# Editing an antibody against Exoribonuclease II

The target is Exoribonuclease II from an unclassified Synechococcus.

Target sequence: MREGLTIAREDQRHWQQVWFERHQSHQWPVDFLRWLRPQDRLGLVRLDELAMDVAAECPAGSLPGDALLLRVDQVDSQCDQLRLLALAR

Starting antibody Fv, numbered sequentially along each chain: VH: EVQLVESGGGLVKPGGSLKLSCAASGFTFSSYSMSWVRQTPEKRLELVAHINPDGSYTYYPDTVKGRFTISRDNAKNTLYLQMSSLKSEDTAMYYCTRHLGGFRYIDYWGQGTTLTVSS VL: DIVMTQSHKFMSTSVGDRVSITCKASQDIVNLVAWYQQRPGQSPKLLIYSAFYRYTGVPDRFTGSGSGTDFTFTISSVQAEDLAVYYCQQDLTDNFTFGGGTKLEIK

Co-folded model of the target and the binder:
């Protein structure tokens, strides 16, 4: 039982990574929770669909409870980076 | 190709001053946050100073606040670190670093320039 | 300040083995962690950011996982060129901080 629980947690973390990599062109409704580092526009948003909170670049002036759209963005073709952007609806 | 080239390191006595420069090329310098990060002789990595793209926001850890000044000249694609009141614990390799977006992950590091503070 | 702790300063392994390096944050940092490789005589290079995403050009044998306070960096099949010091970094606060490094030695 304990071994199975440990494996399930490890699989969940791997699945989250695969999920974002496979759904790069999708947008998800999220709720803005709070600023983490406002000078960089880094905020915490709630993605209810996956039961998780994630850090993302958010619109200036976002307030708790604002509805945003989260998307995966890549900077350019030279830079295969996962960048999470939350956009105003 | 992104390049960051530091210069201005050397040997300085305690209490002295030195200015480091970092020449940037291969990217739109004015669009990126930048930092100076140092590596001590014990191989620890430490933030020294941070500056946002237009220079309107800077950050210094308490260990260097009041002694070091980060600045940038976006017309010359150059990052600077003015250091004063130097101490022996400032001895390190100093790296010019580039950040991406609203994150402070460092996707490019320069080759570094060495500062030695010794009597 | 957020303290990043890498509990093992050294790890010894063999080519082909799976190795995992851990990093613990002194407070919840969500998934805001990066992993760097520093080969002897070189500057650090970014391998993993946001806990699990590989930087461009990084081989898929390098993976990252974790959230909150406990983070793991894994090399699934160690190669001779993986001899390096590995650093974690938190990206939550203005004073972003690094772990003390873990030197991977190939026996």
């Amino acid at each position: 039982m304990r071994e199975g629980l440990t494996i399930a947690r490890e699989d969940q973390r791997h699945w989250q990574q695969v999920w974002f990599e496979r759904h790069q062109s999708h947008q998800w409704p999220v709720d803005f929770l709070r600023w983490l580092r406002p000078q960089d526009r880094l905020g915490l948003v709630r993605l209810d669909e996956l039961a998780m909170d994630v850090a993302a670049e958010c619109p200036a002036g976002s307030l708790p409870g604002d509805a945003l759209l989260l998307r995966v963005d890549q900077v350019d073709s030279q830079c295969d980076q996962l960048r999470l952007l939350a956009l105003a609806r | 190709e992104v390049q960051l080239v530091e210069s201005g390191g050397g040997l300085v006595k305690p209490g002295g001053s030195l200015k480091l420069s970092c020449a940037a090329s291969g990217f739109t310098f004015s669009s990126y946050s930048m930092s100076w990060v140092r590596q001590t002789p014990e191989k620890r990595l430490e933030l020294v100073a941070h500056i946002n793209p237009d220079g309107s926001y800077t950050y210094y850890p308490d260990t260097v606040k009041g002694r070091f000044t980060i600045s940038r000249d976006n017309a010359k694609n150059t990052l600077y670190l003015q250091m004063s009141s130097l101490k022996s614990e400032d001895t390190a390799m100093y790296y010019c670093t580039r950040h991406l977006g609203g994150f402070r992950y460092i996707d490019y590091w320069g080759q570094g320039t060495t500062l030695t503070v010794s009597s | 300040d957020i303290v990043m702790t890498q509990s093992h300063k050294f790890m010894s392994t063999s080519v082909g083995d799976r190795v995992s390096i851990t990093c613990k944050a002194s407070q919840d940092i969500v998934n805001l962690v990066a992993w760097y490789q520093q080969r002897p005589g070189q500057s650090p290079k970014l391998l993993i950011y946001s806990a699990f995403y590989r930087y461009t050009g990084v081989p898929d044998r390098f993976t990252g996982s974790g959230s909150g306070t406990d983070f793991t960096f894994t090399i699934s099949s160690v190669q001779a060129e993986d001899l390096a010091v590995y650093y974690c970094q938190q990206d939550l606060t203005d004073n972003f901080t690094f772990g003390g490094g873990t030197k991977l030695e190939i026996k």

Every structure and binding outcome here is a computed prediction, not a laboratory measurement.

## Step 1: heavy-chain G102P

Does the G102P variant bind more tightly than the starting design? Prediction: yes, far more tightly.

The starting design has no reliable placement on the target. With the edit, this CDR-H3 residue rests against target Leu42 and Glu57, and its backbone hydrogen-bonds to Arg37. Proline probably stiffens the loop while adding nonpolar surface. This variant becomes the running best.

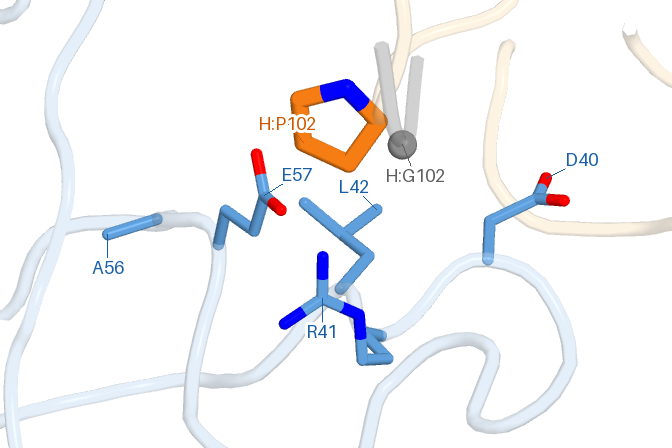
Heavy-chain G102P near target Leu42 and Glu57, with the old side chain gray, the new one orange and target residues blue. Each close-up shows one of several predicted models, with close polar atoms joined by dashes; the description keeps to bonds found in a majority of the models.

## Step 2: light-chain L32T

Could L32T weaken the interaction? Prediction: yes, it likely weakens it greatly.

Leu32 in CDR-L1 lies against target Leu42. With the smaller, more polar threonine, the antibody no longer docks convincingly, perhaps for lack of that hydrophobic contact. Leucine stays.

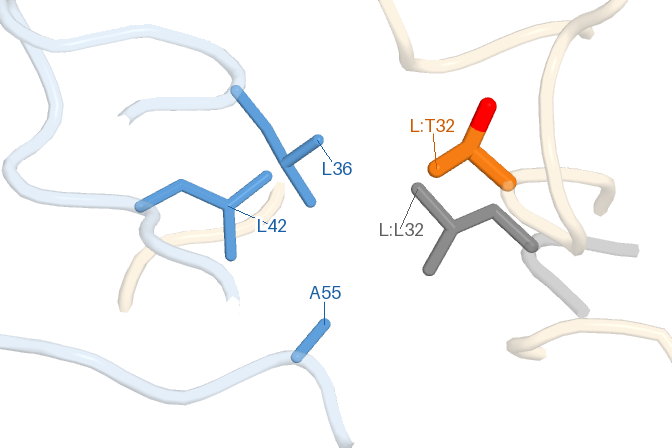
Light-chain L32T with target Leu36, Leu42 and Ala55.

## Step 3: light-chain Y55F, D91Q and L92Y

What is the expected outcome of combining Y55F, D91Q and L92Y? Prediction: probably much diminished binding.

Light-chain Tyr55 and Leu92 contact target Gln81 and Leu36, respectively. Target Arg37 hydrogen-bonds to the backbones of light-chain Asp91 and Leu92 and forms a salt bridge with the aspartate. The variant has no dependable pose and is dropped, with no single edit identifiable as the cause.

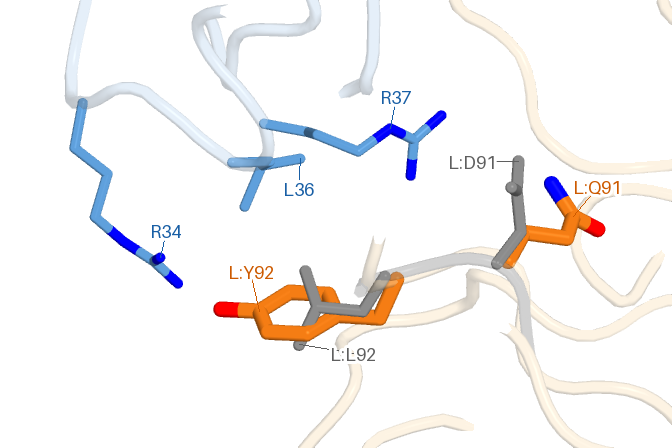
Light-chain L92Y and D91Q, overlaid on the earlier pose, with target Arg34, Leu36 and Arg37.

## Step 4: heavy-chain F103G

Is F103G a gain-of-affinity edit? Prediction: no, it sharply reduces affinity.

Phe103 in CDR-H3 covers target Leu42 and Ala55. Glycine removes the ring and may loosen the loop, and the modelled complex becomes uncertain. The edit is discarded.

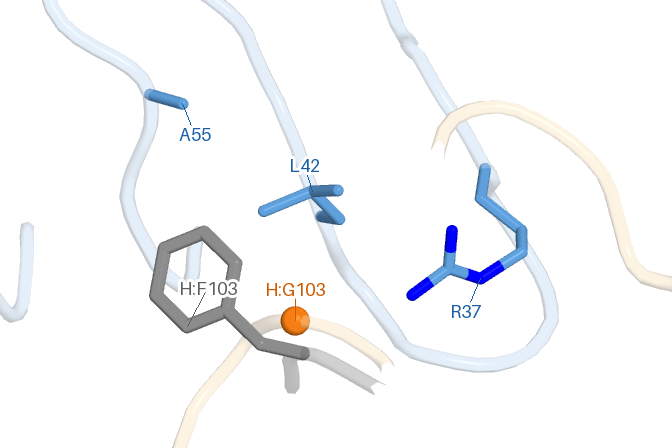
Heavy-chain F103G, overlaid on the earlier pose, with target Arg37, Leu42 and Ala55.

## Step 5: heavy-chain D107S

Is the D107S variant a stronger or weaker binder than the running best? Prediction: weaker.

Asp107 in CDR-H3 grazes target Cys79 and Gln81, while serine grazes only Gln81. Elsewhere, light-chain Phe52 loses contact with target Gln16. These small changes do not clearly explain the result. Aspartate stays.

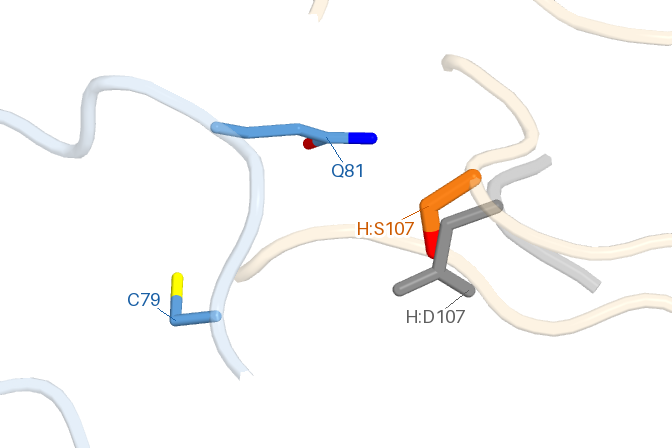
Heavy-chain D107S with target Cys79 and Gln81.

## Step 6: light-chain D94R

Does the D94R variant bind more tightly than the running best? Prediction: no, far less tightly.

Asp94 in CDR-L3 hydrogen-bonds to target Gln39. Arginine leaves no credible pose, possibly because its long, positively charged side chain fits poorly near target Arg37. The edit is dropped.

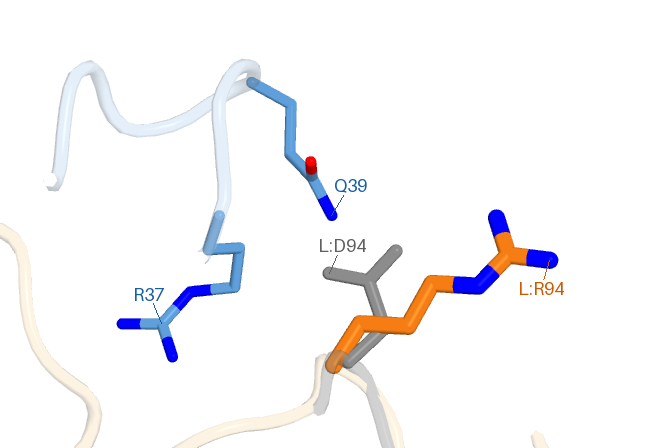
Light-chain D94R, overlaid on the earlier pose, with target Arg37 and Gln39.

## Step 7: heavy-chain F103Y

Could F103Y weaken the interaction? Prediction: unlikely; it should strengthen it.

Tyrosine keeps the ring on target Leu42 and Ala55, reaches Arg83, and hydrogen-bonds to the backbones of Ala55 and Leu84. Its hydroxyl seems to add a polar anchor at no cost in packing. Heavy-chain Asp107 also gains a hydrogen bond to target Gln81, although light-chain Asp91 loses its salt bridge. This is the new running best.

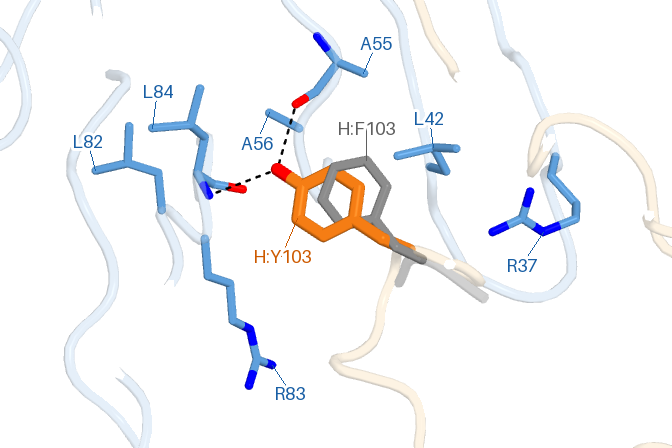
Heavy-chain F103Y with target Leu42, Ala55, Arg83 and Leu84.

## Step 8: heavy-chain Y103R and Y105D, light-chain V30I

What is the expected outcome of Y103R, Y105D and V30I together? Prediction: probably much diminished binding.

Heavy-chain Arg103 trades all of tyrosine's contacts for a hydrogen bond to the backbone of target Leu82. Heavy-chain Asp105 only brushes target Gln81, where tyrosine sits snugly. Light-chain Ile30 fits closer to target Leu36, but losing the rings plausibly outweighs that. None is kept.

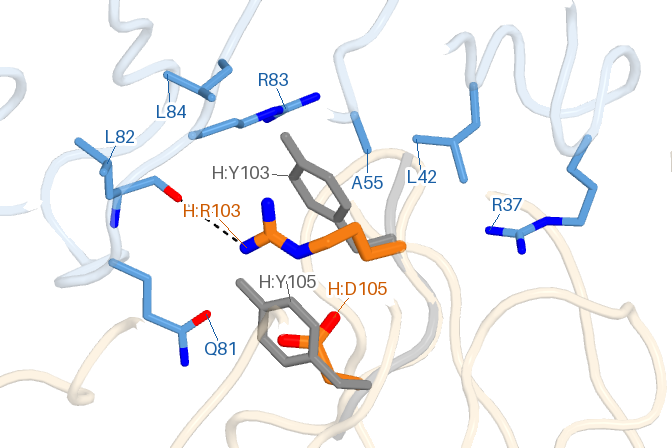
Heavy-chain Y103R and Y105D with target Leu42, Ala55, Gln81 and Leu82.

## Step 9: light-chain N31E

Is N31E a gain-of-affinity edit? Prediction: no, affinity falls steeply.

Asn31 in CDR-L1 has no lasting target contact, whereas glutamate just reaches target Asp53 and may be repelled. Light-chain Asp91 regains its salt bridge, but CDR-H3 loses contacts with target Arg83 and Asp40. Asparagine stays.

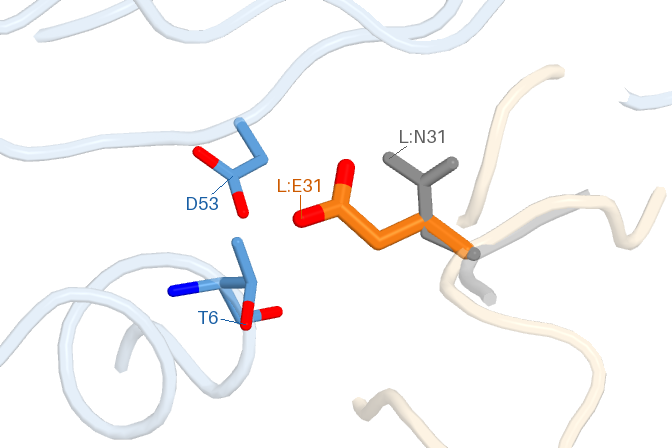
Light-chain N31E with target Thr6 and Asp53.

## Step 10: heavy-chain L100F, light-chain L32D and L92Y

Do L100F, L32D and L92Y make a stronger or weaker binder? Prediction: much weaker.

Heavy-chain Leu100 lies against target Cys79, Gln81 and Arg83, and both light-chain leucines sit by target Leu36. The variant cannot be placed reliably. A charge beside that nonpolar residue is one suspect, added aromatic bulk another. All three edits are discarded.

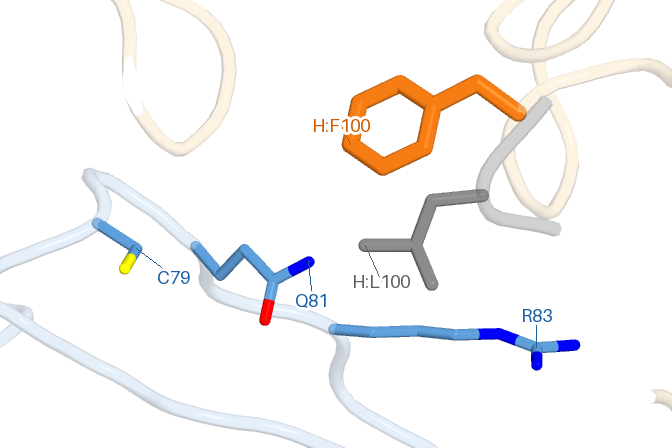
Heavy-chain L100F with target Cys79, Gln81 and Arg83.

## Step 11: heavy-chain L100P, light-chain Y55A and T93G

Does the variant with L100P, Y55A and T93G bind more tightly than the running best? Prediction: yes, more tightly.

Heavy-chain Pro100 still meets target Cys79 and Arg83, and light-chain Gly93, like threonine, only skims target Arg37. Target Gln81 changes partners: contact with heavy-chain positions 100 and 107 and light-chain position 55 fades, while light-chain Leu46 and the Thr56 backbone engage it. Heavy-chain Tyr32 also settles against target Cys79.

Smaller side chains may let this target loop sit better, though no edit can be credited alone. All three enter the running best.

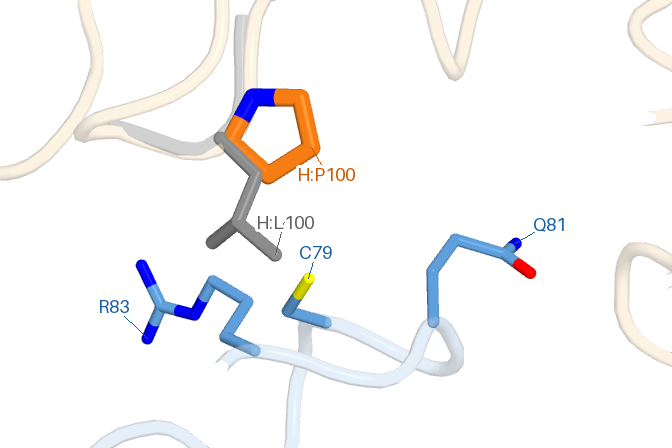
Heavy-chain L100P with target Cys79, Gln81 and Arg83.

## Step 12: heavy-chain P102I

Could P102I weaken the interaction? Prediction: yes, it likely does.

Isoleucine preserves proline's contacts with target Arg37, Asp40, Leu42 and Glu57. However, heavy-chain Tyr103 loses its packing against target Ala55, and light-chain Asp94 nears the like-charged target Asp40. New hydrogen bonds from heavy-chain Thr28 to target Gln78 apparently do not compensate. Proline, which may hold the loop in shape, stays.

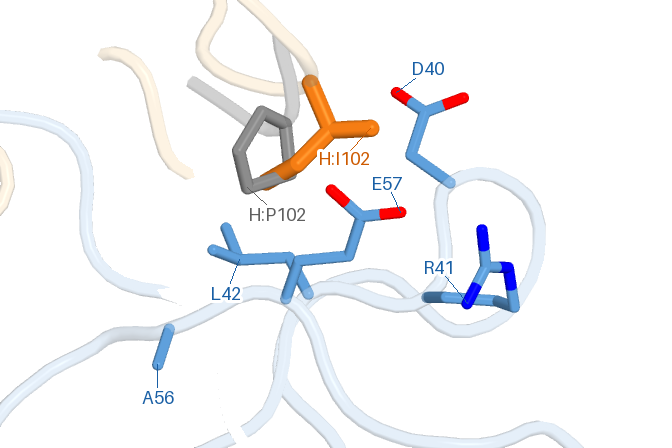
Heavy-chain P102I with target Asp40, Leu42 and Glu57.

## Step 13: light-chain D91W

What is the expected binding outcome of D91W? Prediction: probably greatly diminished binding.

Light-chain Asp91 now holds target Arg37 only through its backbone, yet tryptophan leaves no trustworthy pose. The large ring may distort CDR-L3. The running best is unchanged.

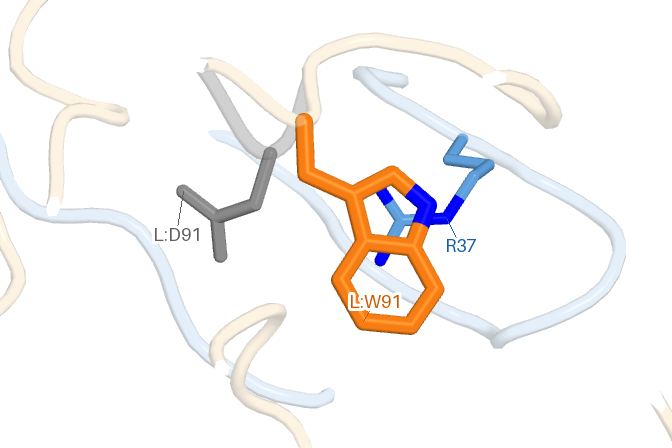
Light-chain D91W, overlaid on the earlier pose, with target Arg37.

## Step 14: heavy-chain Y103F, light-chain T56N and L92Q

Do Y103F, T56N and L92Q bring a gain in affinity? Prediction: no, they reduce it.

Heavy-chain Phe103 cannot hydrogen-bond to the target backbone at Ala55 and Leu84. Light-chain Asn56 loses threonine's bond to the backbone of target Asp80, and light-chain Gln92 gives up packing against target Leu36. Any of these could contribute, and none of the edits is kept.

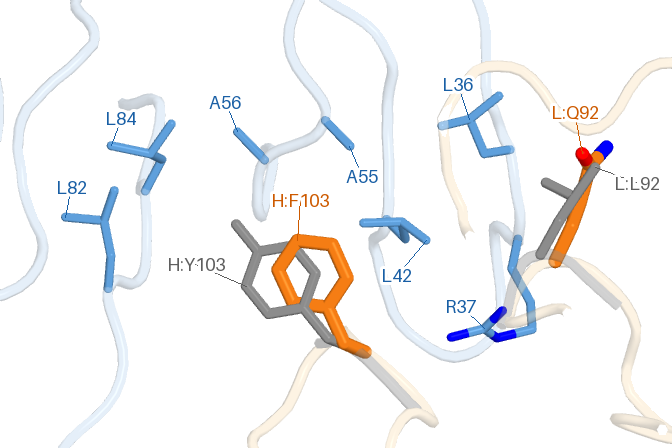
Heavy-chain Y103F and light-chain L92Q with target Leu36, Ala55 and Leu84.

## Step 15: light-chain L32V

Is the L32V variant a stronger or weaker binder than the running best? Prediction: weaker.

Leucine lightly touches target Leu36, Leu42 and Ala55, but valine reaches only Leu36. Heavy-chain Tyr32 also loses its packing with target Cys79. Together with L32T, this suggests that reach matters as well as hydrophobicity. Leucine stays.

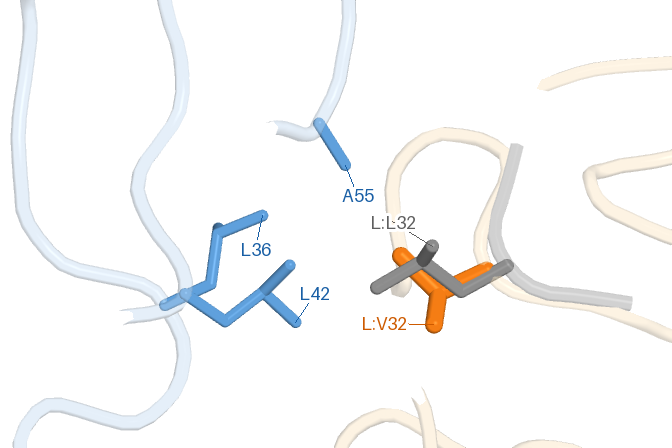
Light-chain L32V with target Leu36, Leu42 and Ala55.

## Step 16: light-chain D91R

Does the D91R variant bind more tightly than the running best? Prediction: no, far less tightly.

The edit puts a positive charge on a residue whose backbone binds target Arg37, and docking becomes uncertain. Repulsion may contribute, but neutral tryptophan also fares badly, so size could matter too. Aspartate stays.

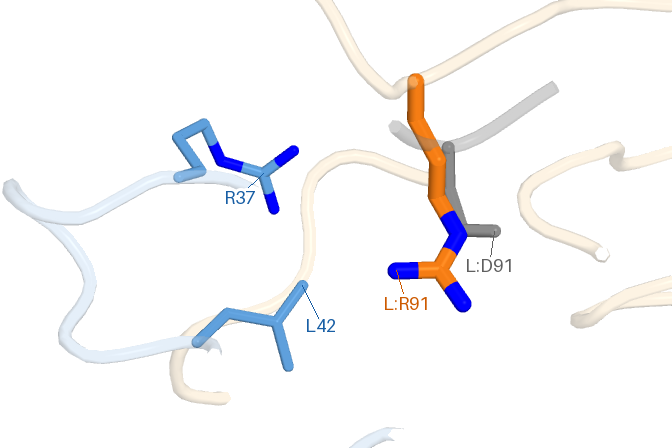
Light-chain D91R with target Arg37 and Leu42.

## Step 17: heavy-chain P102E

Could P102E weaken the interaction? Prediction: yes, likely by a wide margin.

Heavy-chain Pro102 sits against target Asp40 and Glu57. Glutamate gives no convincing pose, probably because it adds negative charge beside these acids while freeing the backbone. The edit is dropped.

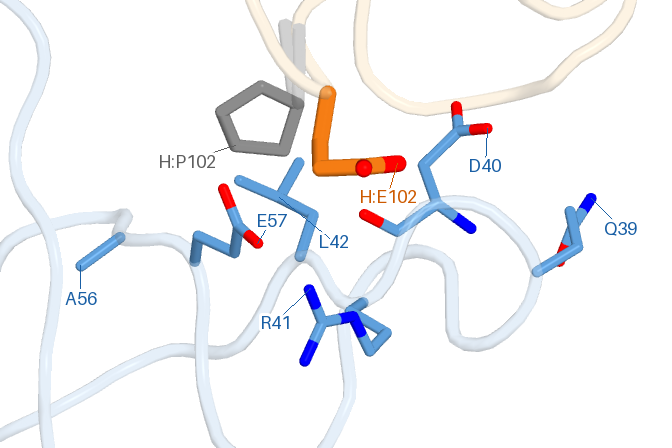
Heavy-chain P102E, overlaid on the earlier pose, with target Asp40, Leu42 and Glu57.

## Step 18: light-chain Y53F, R54W and T56Y

What is the expected outcome of Y53F, R54W and T56Y in CDR-L2? Prediction: probably diminished binding.

The ring at light-chain position 53 shifts from target Gln17 and Leu82 to Gln16 and Phe20. Light-chain Trp54 leans on target Arg13 but lacks arginine's hydrogen bonds to His14 and Gln17. Light-chain Tyr56 loses the bond to the backbone of target Asp80. Aromatic packing seems a poor substitute for these polar contacts, and the edits are discarded.

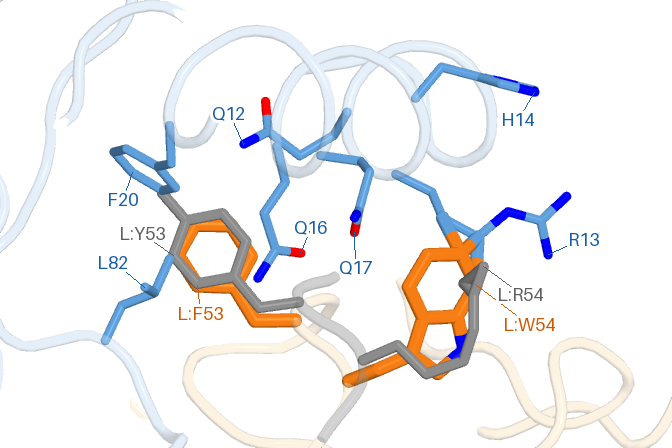
Light-chain Y53F and R54W with target Arg13, His14, Gln17 and Phe20.

## What this target wants from a binder

The best design comes from step 11 and is predicted to bind far better than the start, with a confidently modelled interface. It carries heavy-chain L100P, G102P and F103Y, plus light-chain Y55A and T93G.

Final design: VH: EVQLVESGGGLVKPGGSLKLSCAASGFTFSSYSMSWVRQTPEKRLELVAHINPDGSYTYYPDTVKGRFTISRDNAKNTLYLQMSSLKSEDTAMYYCTRHPGPYRYIDYWGQGTTLTVSS VL: DIVMTQSHKFMSTSVGDRVSITCKASQDIVNLVAWYQQRPGQSPKLLIYSAFYRATGVPDRFTGSGSGTDFTFTISSVQAEDLAVYYCQQDLGDNFTFGGGTKLEIK

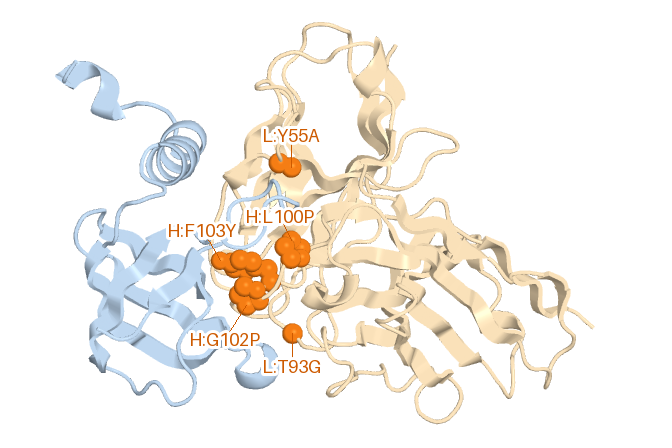
The final complex, with the target pale blue, the binder pale orange and side chains that differ from the start as orange spheres.

The predictions favor an interface centered on heavy-chain CDR-H3. Position 102 does best with proline against target Asp40, Leu42 and Glu57. Position 103 does best with tyrosine, whose ring covers target Leu42 and Ala55 while its hydroxyl reaches the target backbone. Compact residues at heavy-chain 100 and light-chain 55 and 93 are supported only as a set.

On the light chain, they favor leucine at 32 beside the target's nonpolar patch, and aspartates at 91 and 94 near target Arg37 and Gln39. Combined edits also suggest keeping light-chain Leu92 for packing, and Arg54 and Thr56 for hydrogen bonds.

They disfavor glutamate near the target's acids (heavy-chain 102, light-chain 31), arginine near target Arg37 (light-chain 91 and 94), bulk at light-chain 91, and losing the ring at heavy-chain 103.